# Fitting a helical minibinder to a retrotransposon gag domain

The starting design was a 66-residue minibinder with two helices laid against a largely helical surface of its target, a retrotransposon gag domain-containing protein from Plakobranchidae.

Target: MAGHSLIPLLQLDWENPNRQKAFNEWKDFMASYMVINKIPANEQWNYILLSSGPKGRDLLIASGITEDNKTNPDSAWSVYEEHMIEKPNKWVQRIKLQSFSQGENETIEEFVLRLKTKADKCSFSTTNVKEERITEQIIKGSKYQEEKKTAREDRPHNRTSHRDSKKL

Starting design: SERERRSKRFKNRREIMSVAKQIIRIFDNADDDDDGGDDSEERRARLQRLAQRLRDLVKEFVRLQQ

Throughout, residues numbered above 100 belong to the target and the rest to the binder. On the first helix, Arg13 and Ile16 rested against Ile139, Met17 against Thr135, and Ile24 against Lys116 and Ile134. Phe27 met Leu113, and Asp28 formed a salt bridge with Lys116. On the second helix, Leu54 and Arg55 covered Ile108, Phe61 touched Ile139, and Val58, Lys59 and Val62 gathered around Tyr144.

Nothing here was measured: the structures were predicted, and every effect came from comparing computed interfaces. Each variant was built on, and judged against, the best design so far, called the incumbent.

## Variant 1

Phe27Val/Leu54Ile/Val62Phe gave a much lower predicted affinity. Phe27 had contacted Leu113, Leu54 had contacted Ile108, and Val62 had lain against Tyr144 and Gln145. The variant could not be placed reliably, so its contacts were unknown. Valine's shorter reach or phenylalanine's bulk might have spoiled the fit.

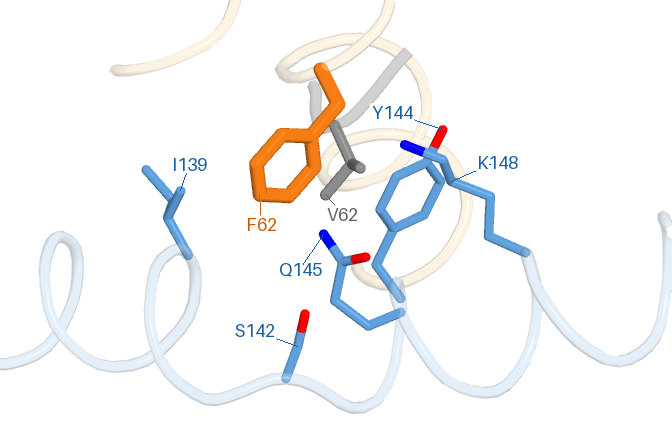
Val62Phe near Tyr144 and Gln145, with the old side chain in gray, the new one in orange and target residues in blue. The close-ups each come from a single predicted structure, whose polar contacts are dashed; the text follows the consensus of the predictions, so the two can differ.

## Variant 2

With Phe27Met/Asp31Glu, predicted affinity fell far below the starting design's. The ring against Leu113 became a flexible chain, while Asp31, which had no lasting contact with the target, grew by one carbon. No dependable binding position emerged, leaving the cause unclear.

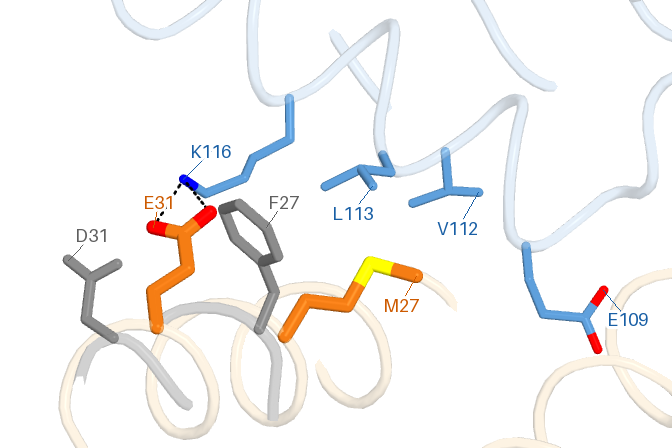
Phe27Met/Asp31Glu beside the target's Val112, Leu113 and Lys116.

## Variant 3

Phe27Leu/Arg55Gln/Phe61Leu raised predicted affinity and became the incumbent. Leu27 kept the contact with Leu113 and added Lys116, whose long hydrocarbon stem can accommodate a nonpolar neighbor. Gln55 stayed on Ile108 and also reached Tyr144, although Val58 lost its contact with that ring. Leu61 remained on Ile139. The broader contacts at 27 and 55 plausibly helped, but the credit belonged to the set.

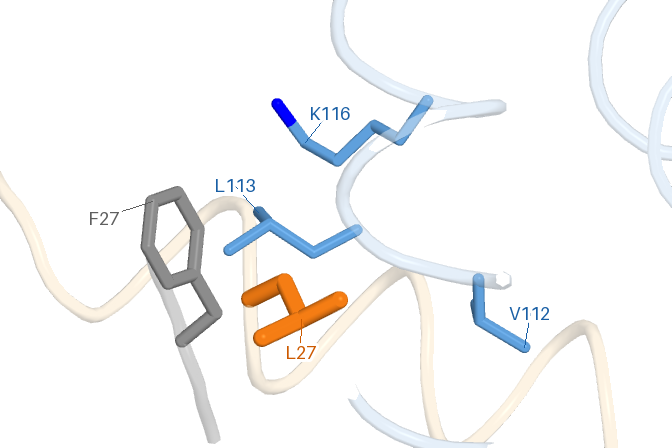
Phe27Leu with the target's Val112, Leu113 and Lys116.

## Variant 4

Predicted affinity was sharply lower for Lys21Asn/Ile23Asp/Leu61Phe, and its placement was uncertain. Lys21 had lain along Glu131, Ile23 against Val112, and Leu61 against Ile139. Phenylalanine at 61 had been accommodated in the starting design, so the likelier culprits were a charged aspartate facing nonpolar Val112 or the loss of lysine near an acid.

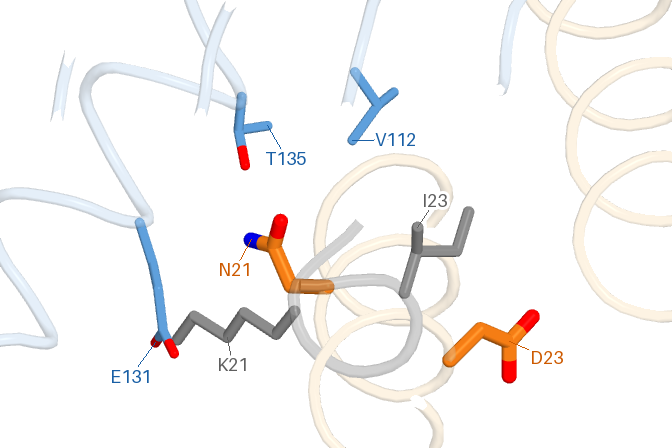
Lys21Asn/Ile23Asp laid onto the earlier design's pose, near Val112 and Glu131.

## Variant 5

Lys21Phe/Gln48Glu/Val62Arg also lowered predicted affinity greatly. Phe21 touched Glu131 and Ile134, while Glu48 lost glutamine's faint contact with Glu109. Arg62 hydrogen-bonded to Ser142 and the backbone of Ile139, Ser142 and Tyr144, but gave up valine's packing against Tyr144 and Lys148. New hydrogen bonds need not repay the cost of stripping water from a charge, which may have mattered here.

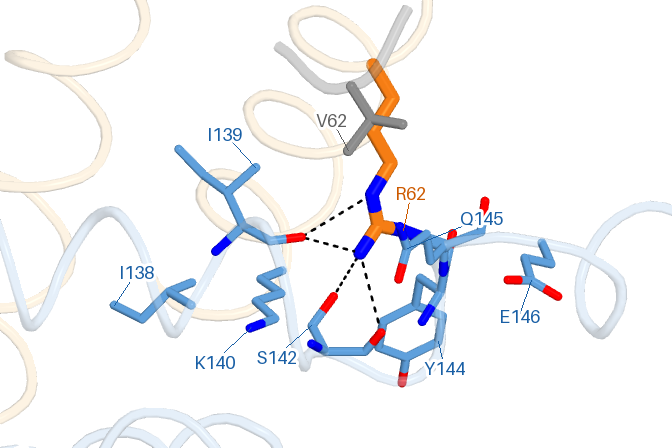
Val62Arg among Ile139, Ser142, Tyr144 and Gln145, with the old binder laid onto the new pose.

## Variant 6

For Lys21Glu/Ile24Ala/Leu61Tyr, the result was a steep drop in predicted affinity. Without a trustworthy complex, only the old contacts offered clues. Glutamate at 21 would have faced the like charge of Glu131, and alanine would have removed most of the side chain touching Glu131 and Ile134. Tyrosine's effect beside Ile139 could not be separated out.

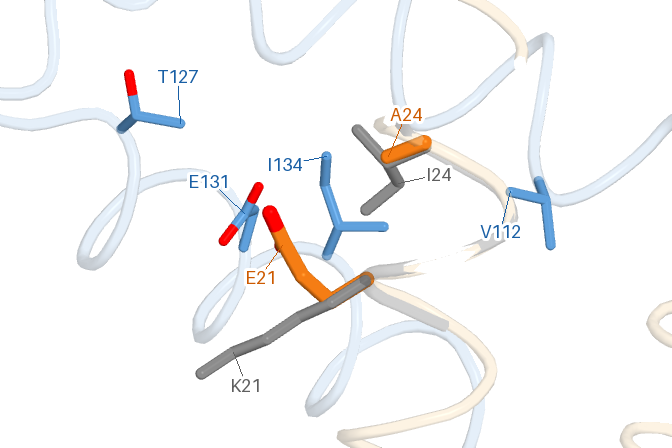
Ile24Ala/Lys21Glu laid onto the earlier design's pose, near Glu131 and Ile134.

## Variant 7

Ala20Leu/Leu27Lys/Ala51Glu left predicted affinity far lower, with no well-defined arrangement on the target. Ala20 had only grazed Thr135 and Ile138, but leucine may have been too large there. Lys27 would have brought positive charge toward Leu113 and Lys116, and Glu51 negative charge toward Glu109, which alanine had touched. Any of these could have contributed.

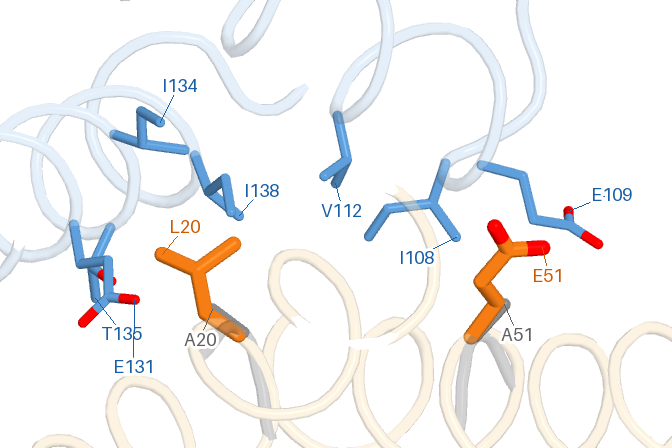
Ala20Leu/Ala51Glu laid onto the earlier design's pose, near Glu109, Thr135 and Ile138.

## Variant 8

A large loss of predicted affinity followed Asp28Glu/Ala51Pro/Leu54Arg, and the binder's position was again unresolved. Asp28 had paired with Lys116, Ala51 had touched Glu109, and Leu54 had contacted Ile108 and Ile138. Proline tends to disrupt a helix, and arginine is a poor partner for two isoleucines, so either seemed a likelier cause than the longer acid.

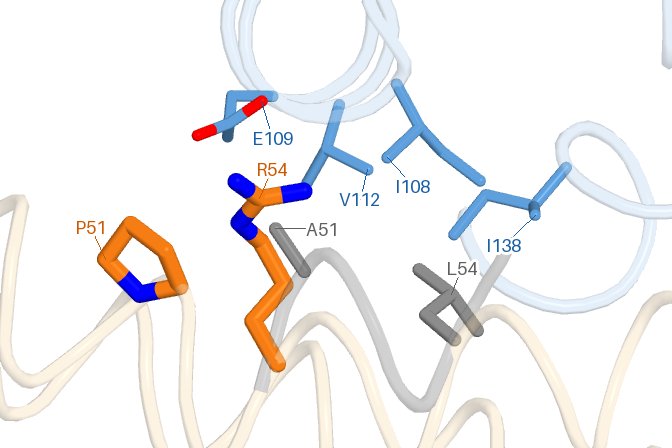
Leu54Arg/Ala51Pro laid onto the earlier design's pose, near Ile108, Glu109 and Ile138.

## Variant 9

Met17Arg/Ala20Val had higher predicted affinity and took over as the incumbent. Arg17 preserved methionine's contacts with Glu132 and Thr135 while adding a salt bridge to Glu132 and a hydrogen bond to Asn128. Val20 settled against Ile138, which alanine had merely brushed. Arg13 also gained a salt bridge to Glu132, though Ile23 left Val112 and Asp28 no longer packed against Lys116. Both substitutions looked complementary, one matching an acidic patch and the other a nonpolar one.

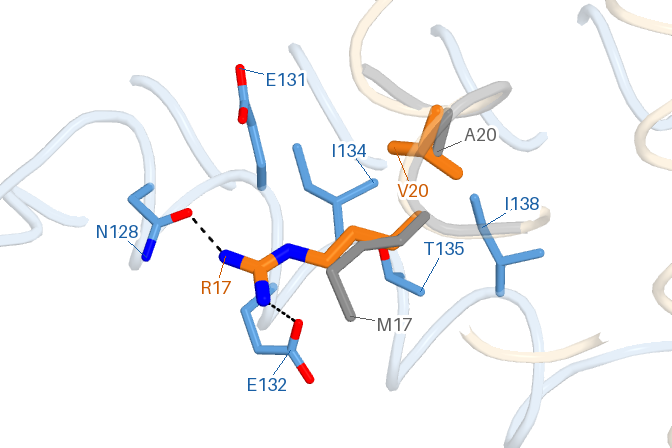
Met17Arg/Ala20Val with Asn128, Glu132, Thr135 and Ile138, the old binder laid onto the new pose.

## Variant 10

Predicted affinity dropped substantially with Arg6Gln/Lys59Ala/Gln65Glu. Position 6 had no persistent contact either way, Ala59 still touched Tyr144, and position 65 remained marginal. Elsewhere, the Arg13–Glu132 salt bridge and Arg17–Asn128 hydrogen bond disappeared. All three substitutions made the binder's net charge more negative, a possible handicap near an acidic patch, but the local contacts explained little.

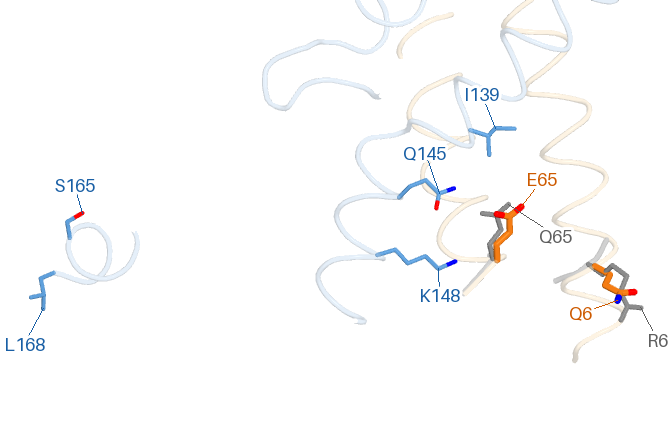
Gln65Glu/Arg6Gln, with target residues including Ile139, Gln145 and Lys148.

## Variant 11

Glu2Leu/Gln66Met left predicted affinity essentially unchanged, and the incumbent stayed. Position 2 did not engage the target in either form. Gln66 had skimmed Lys148 and Ser161, and methionine skimmed only Lys148. These terminal positions apparently contributed little.

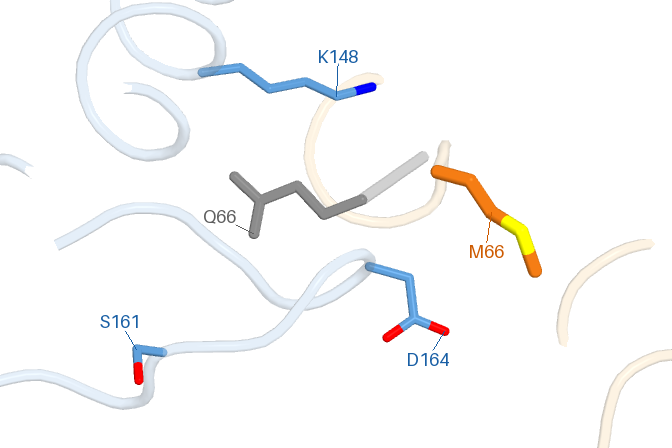
Gln66Met near the target's Lys148 and Ser161.

## Variant 12

Leu61Val/Val62Lys/Gln66Met came out much lower in predicted affinity. Val61 hardly reached Ile139, and Met66 made no stable contact. Lys62 hydrogen-bonded to the backbone of Ile139 and Ser142 and kept Tyr144, but lost Gln145 and Lys148. The binder shifted, separating Arg17 from Asn128 and Gln55 from Ile108. Since Met66 had just been tolerated, suspicion fell on 61 and 62.

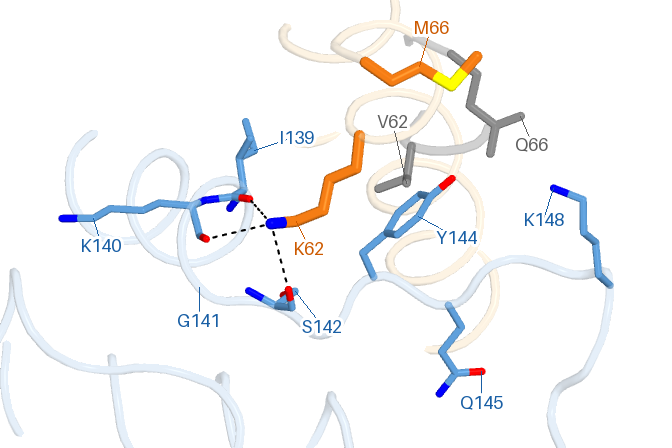
Val62Lys/Gln66Met with Ile139, Ser142, Tyr144 and Lys148.

## Variant 13

Predicted affinity was higher with Lys21Arg/Leu27Met/Leu61Tyr, which became the incumbent. Met27 retained Leu113 and Lys116 and extended to Val112. Arg21 stayed against Glu131 and Tyr61 against Ile139, while Ala51 lost Glu109. Methionine's wider coverage may have helped, though it was not isolated. Met27 and Tyr61 had each appeared in a poorly scoring variant, a reminder that a combination's result cannot be assigned to every member.

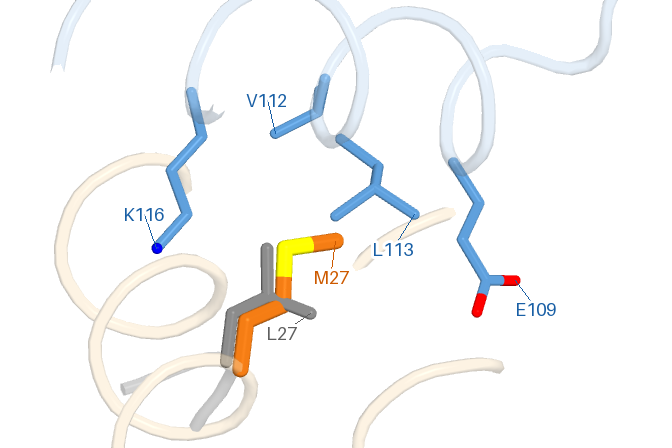
Leu27Met with the target's Val112, Leu113 and Lys116.

## Variant 14

Arg14Met/Gln55Arg/Val58Lys lowered predicted affinity. Position 14 stayed clear of the target, and Arg55 kept Ile108 but lost Tyr144. Where valine had made only light contacts, Lys58 hydrogen-bonded to Ser142 and the backbone of Ile139 and Ser142. Several contacts appeared elsewhere, but Arg17 lost Thr135 and a salt bridge it had by then formed with Glu131. The exchange was apparently unfavorable.

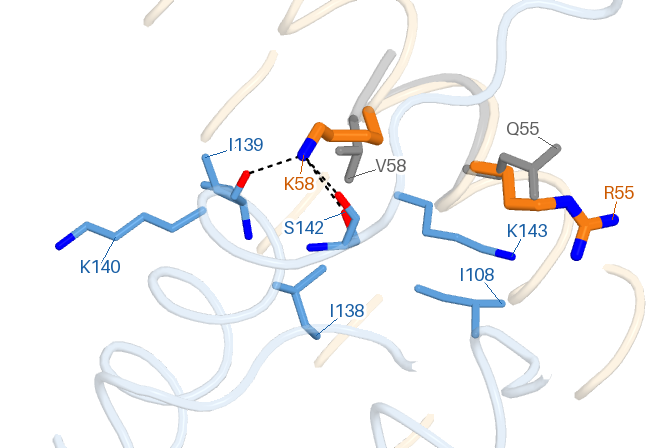
Val58Lys/Gln55Arg near Ile108, Ile139 and Ser142, with the old binder laid onto the new pose.

## Variant 15

With Arg13Val/Ile24Val, predicted affinity was far lower. Val13 lost arginine's salt bridge to Glu132 and its contacts with Thr135 and Ile139. Val24 lost Lys116 and only grazed Ile134. Val20 picked up Ile134, but Arg17 parted from Glu131, and a hydrogen bond from Gln65 to Gln145 vanished. Both valines seemed too short for their sites.

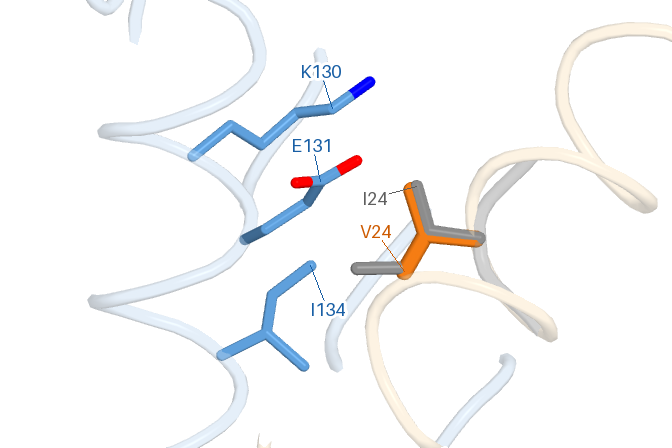
Ile24Val beside Lys130, Glu131 and Ile134, with the old binder laid onto the new pose.

## Variant 16

Arg13His/Ile16Tyr/Arg17Lys brought another large fall in predicted affinity. Tyr16 added Thr135 and Ile138 to isoleucine's contact with Ile139 and hydrogen-bonded to the Thr135 backbone. However, His13 disengaged, and Lys17 kept only the salt bridge to Glu132, losing Asn128, Glu131 and Thr135. Arginine's long chain and broad charged head can serve several partners, which probably mattered more than tyrosine's gains.

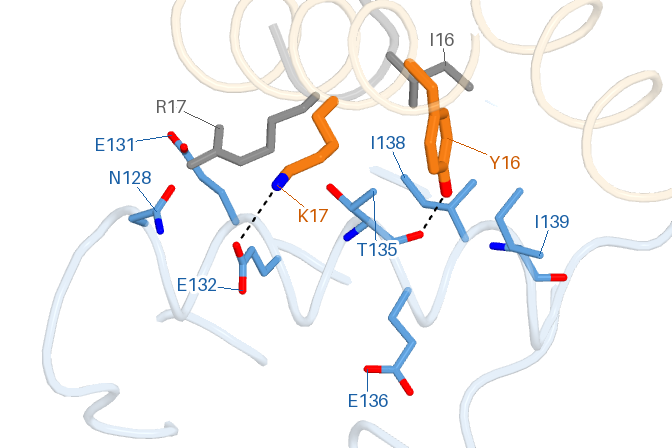
Arg17Lys/Ile16Tyr with Asn128, Glu131, Glu132, Thr135 and Ile139.

## Variant 17

Gln55Arg/Val58Lys, this time with Arg14 intact, again gave lower predicted affinity. Arg55 traded Tyr144 for a salt bridge with Glu109, and Lys58 repeated its hydrogen bonds and touched Tyr144. The binder shifted, and Arg13 lost its salt bridge to Glu132. This pair was therefore enough to lower the prediction, perhaps because its new bonds came at the first helix's expense.

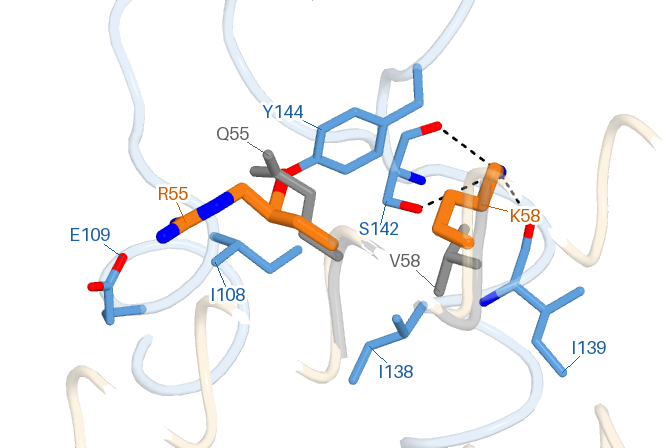
Val58Lys/Gln55Arg with Ile108, Glu109, Ser142 and Tyr144, the old binder laid onto the new pose.

## Variant 18

Predicted affinity was much lower for Arg13Lys/Val58Lys. Lys13 kept Ile139 but lost Thr135 and paired with Glu136 instead of Glu132. Lys58 again bonded to Ile139 and Ser142, while Arg17 lost Glu131 and Gln65 lost its hydrogen bond to Gln145. Keeping a positive charge at 13 did not preserve the network, though Lys58 may have shared the blame.

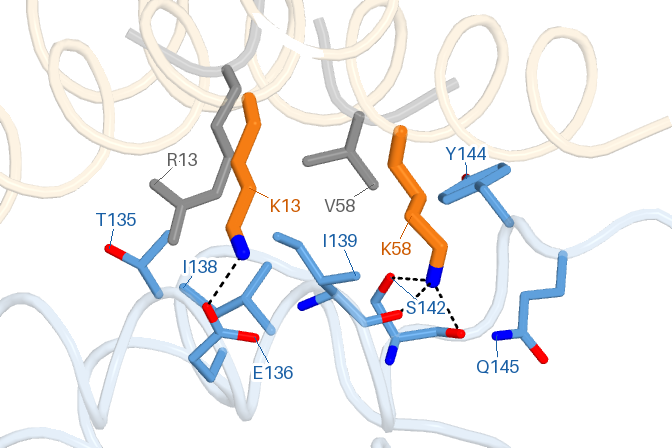
Val58Lys/Arg13Lys with Thr135, Glu136, Ile139, Ser142 and Tyr144.

## What this target wants from a binder

The best design was variant 13, carrying Met17Arg/Ala20Val/Lys21Arg/Phe27Met/Arg55Gln/Phe61Tyr relative to the start. Its predicted affinity was far higher than the starting design's, and its interface was modelled with confidence.

Final design: SERERRSKRFKNRREIRSVVRQIIRIMDNADDDDDGGDDSEERRARLQRLAQRLQDLVKEYVRLQQ

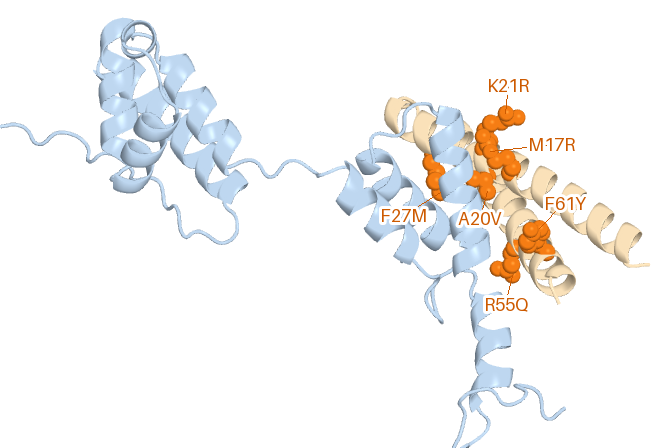
The final complex, with the target in pale blue, the binder in pale orange and side chains that differ from the start as orange spheres.

Although no substitution was tested alone, the predictions favored arginines at 13, 17 and 21 facing the acidic patch of Glu131 and Glu132, with Asp28 opposite Lys116. Alongside these charges, they favored well-sized nonpolar side chains: Ile16 on Ile139, Val20 on Ile138, Ile24 on Ile134, and methionine or leucine at 27 against Leu113 and Lys116.

On the second helix, the predictions favored Leu54 and Gln55 over Ile108, tyrosine or leucine at 61 against Ile139, and Lys59 and a compact Val62 beside Tyr144. They argued against shortening 13, 24 or 61, introducing charges against nonpolar patches, and placing acids opposite acids. They also disfavored long basic side chains at 58 or 62, whose hydrogen bonds around Ser142 always came with lower predicted affinity.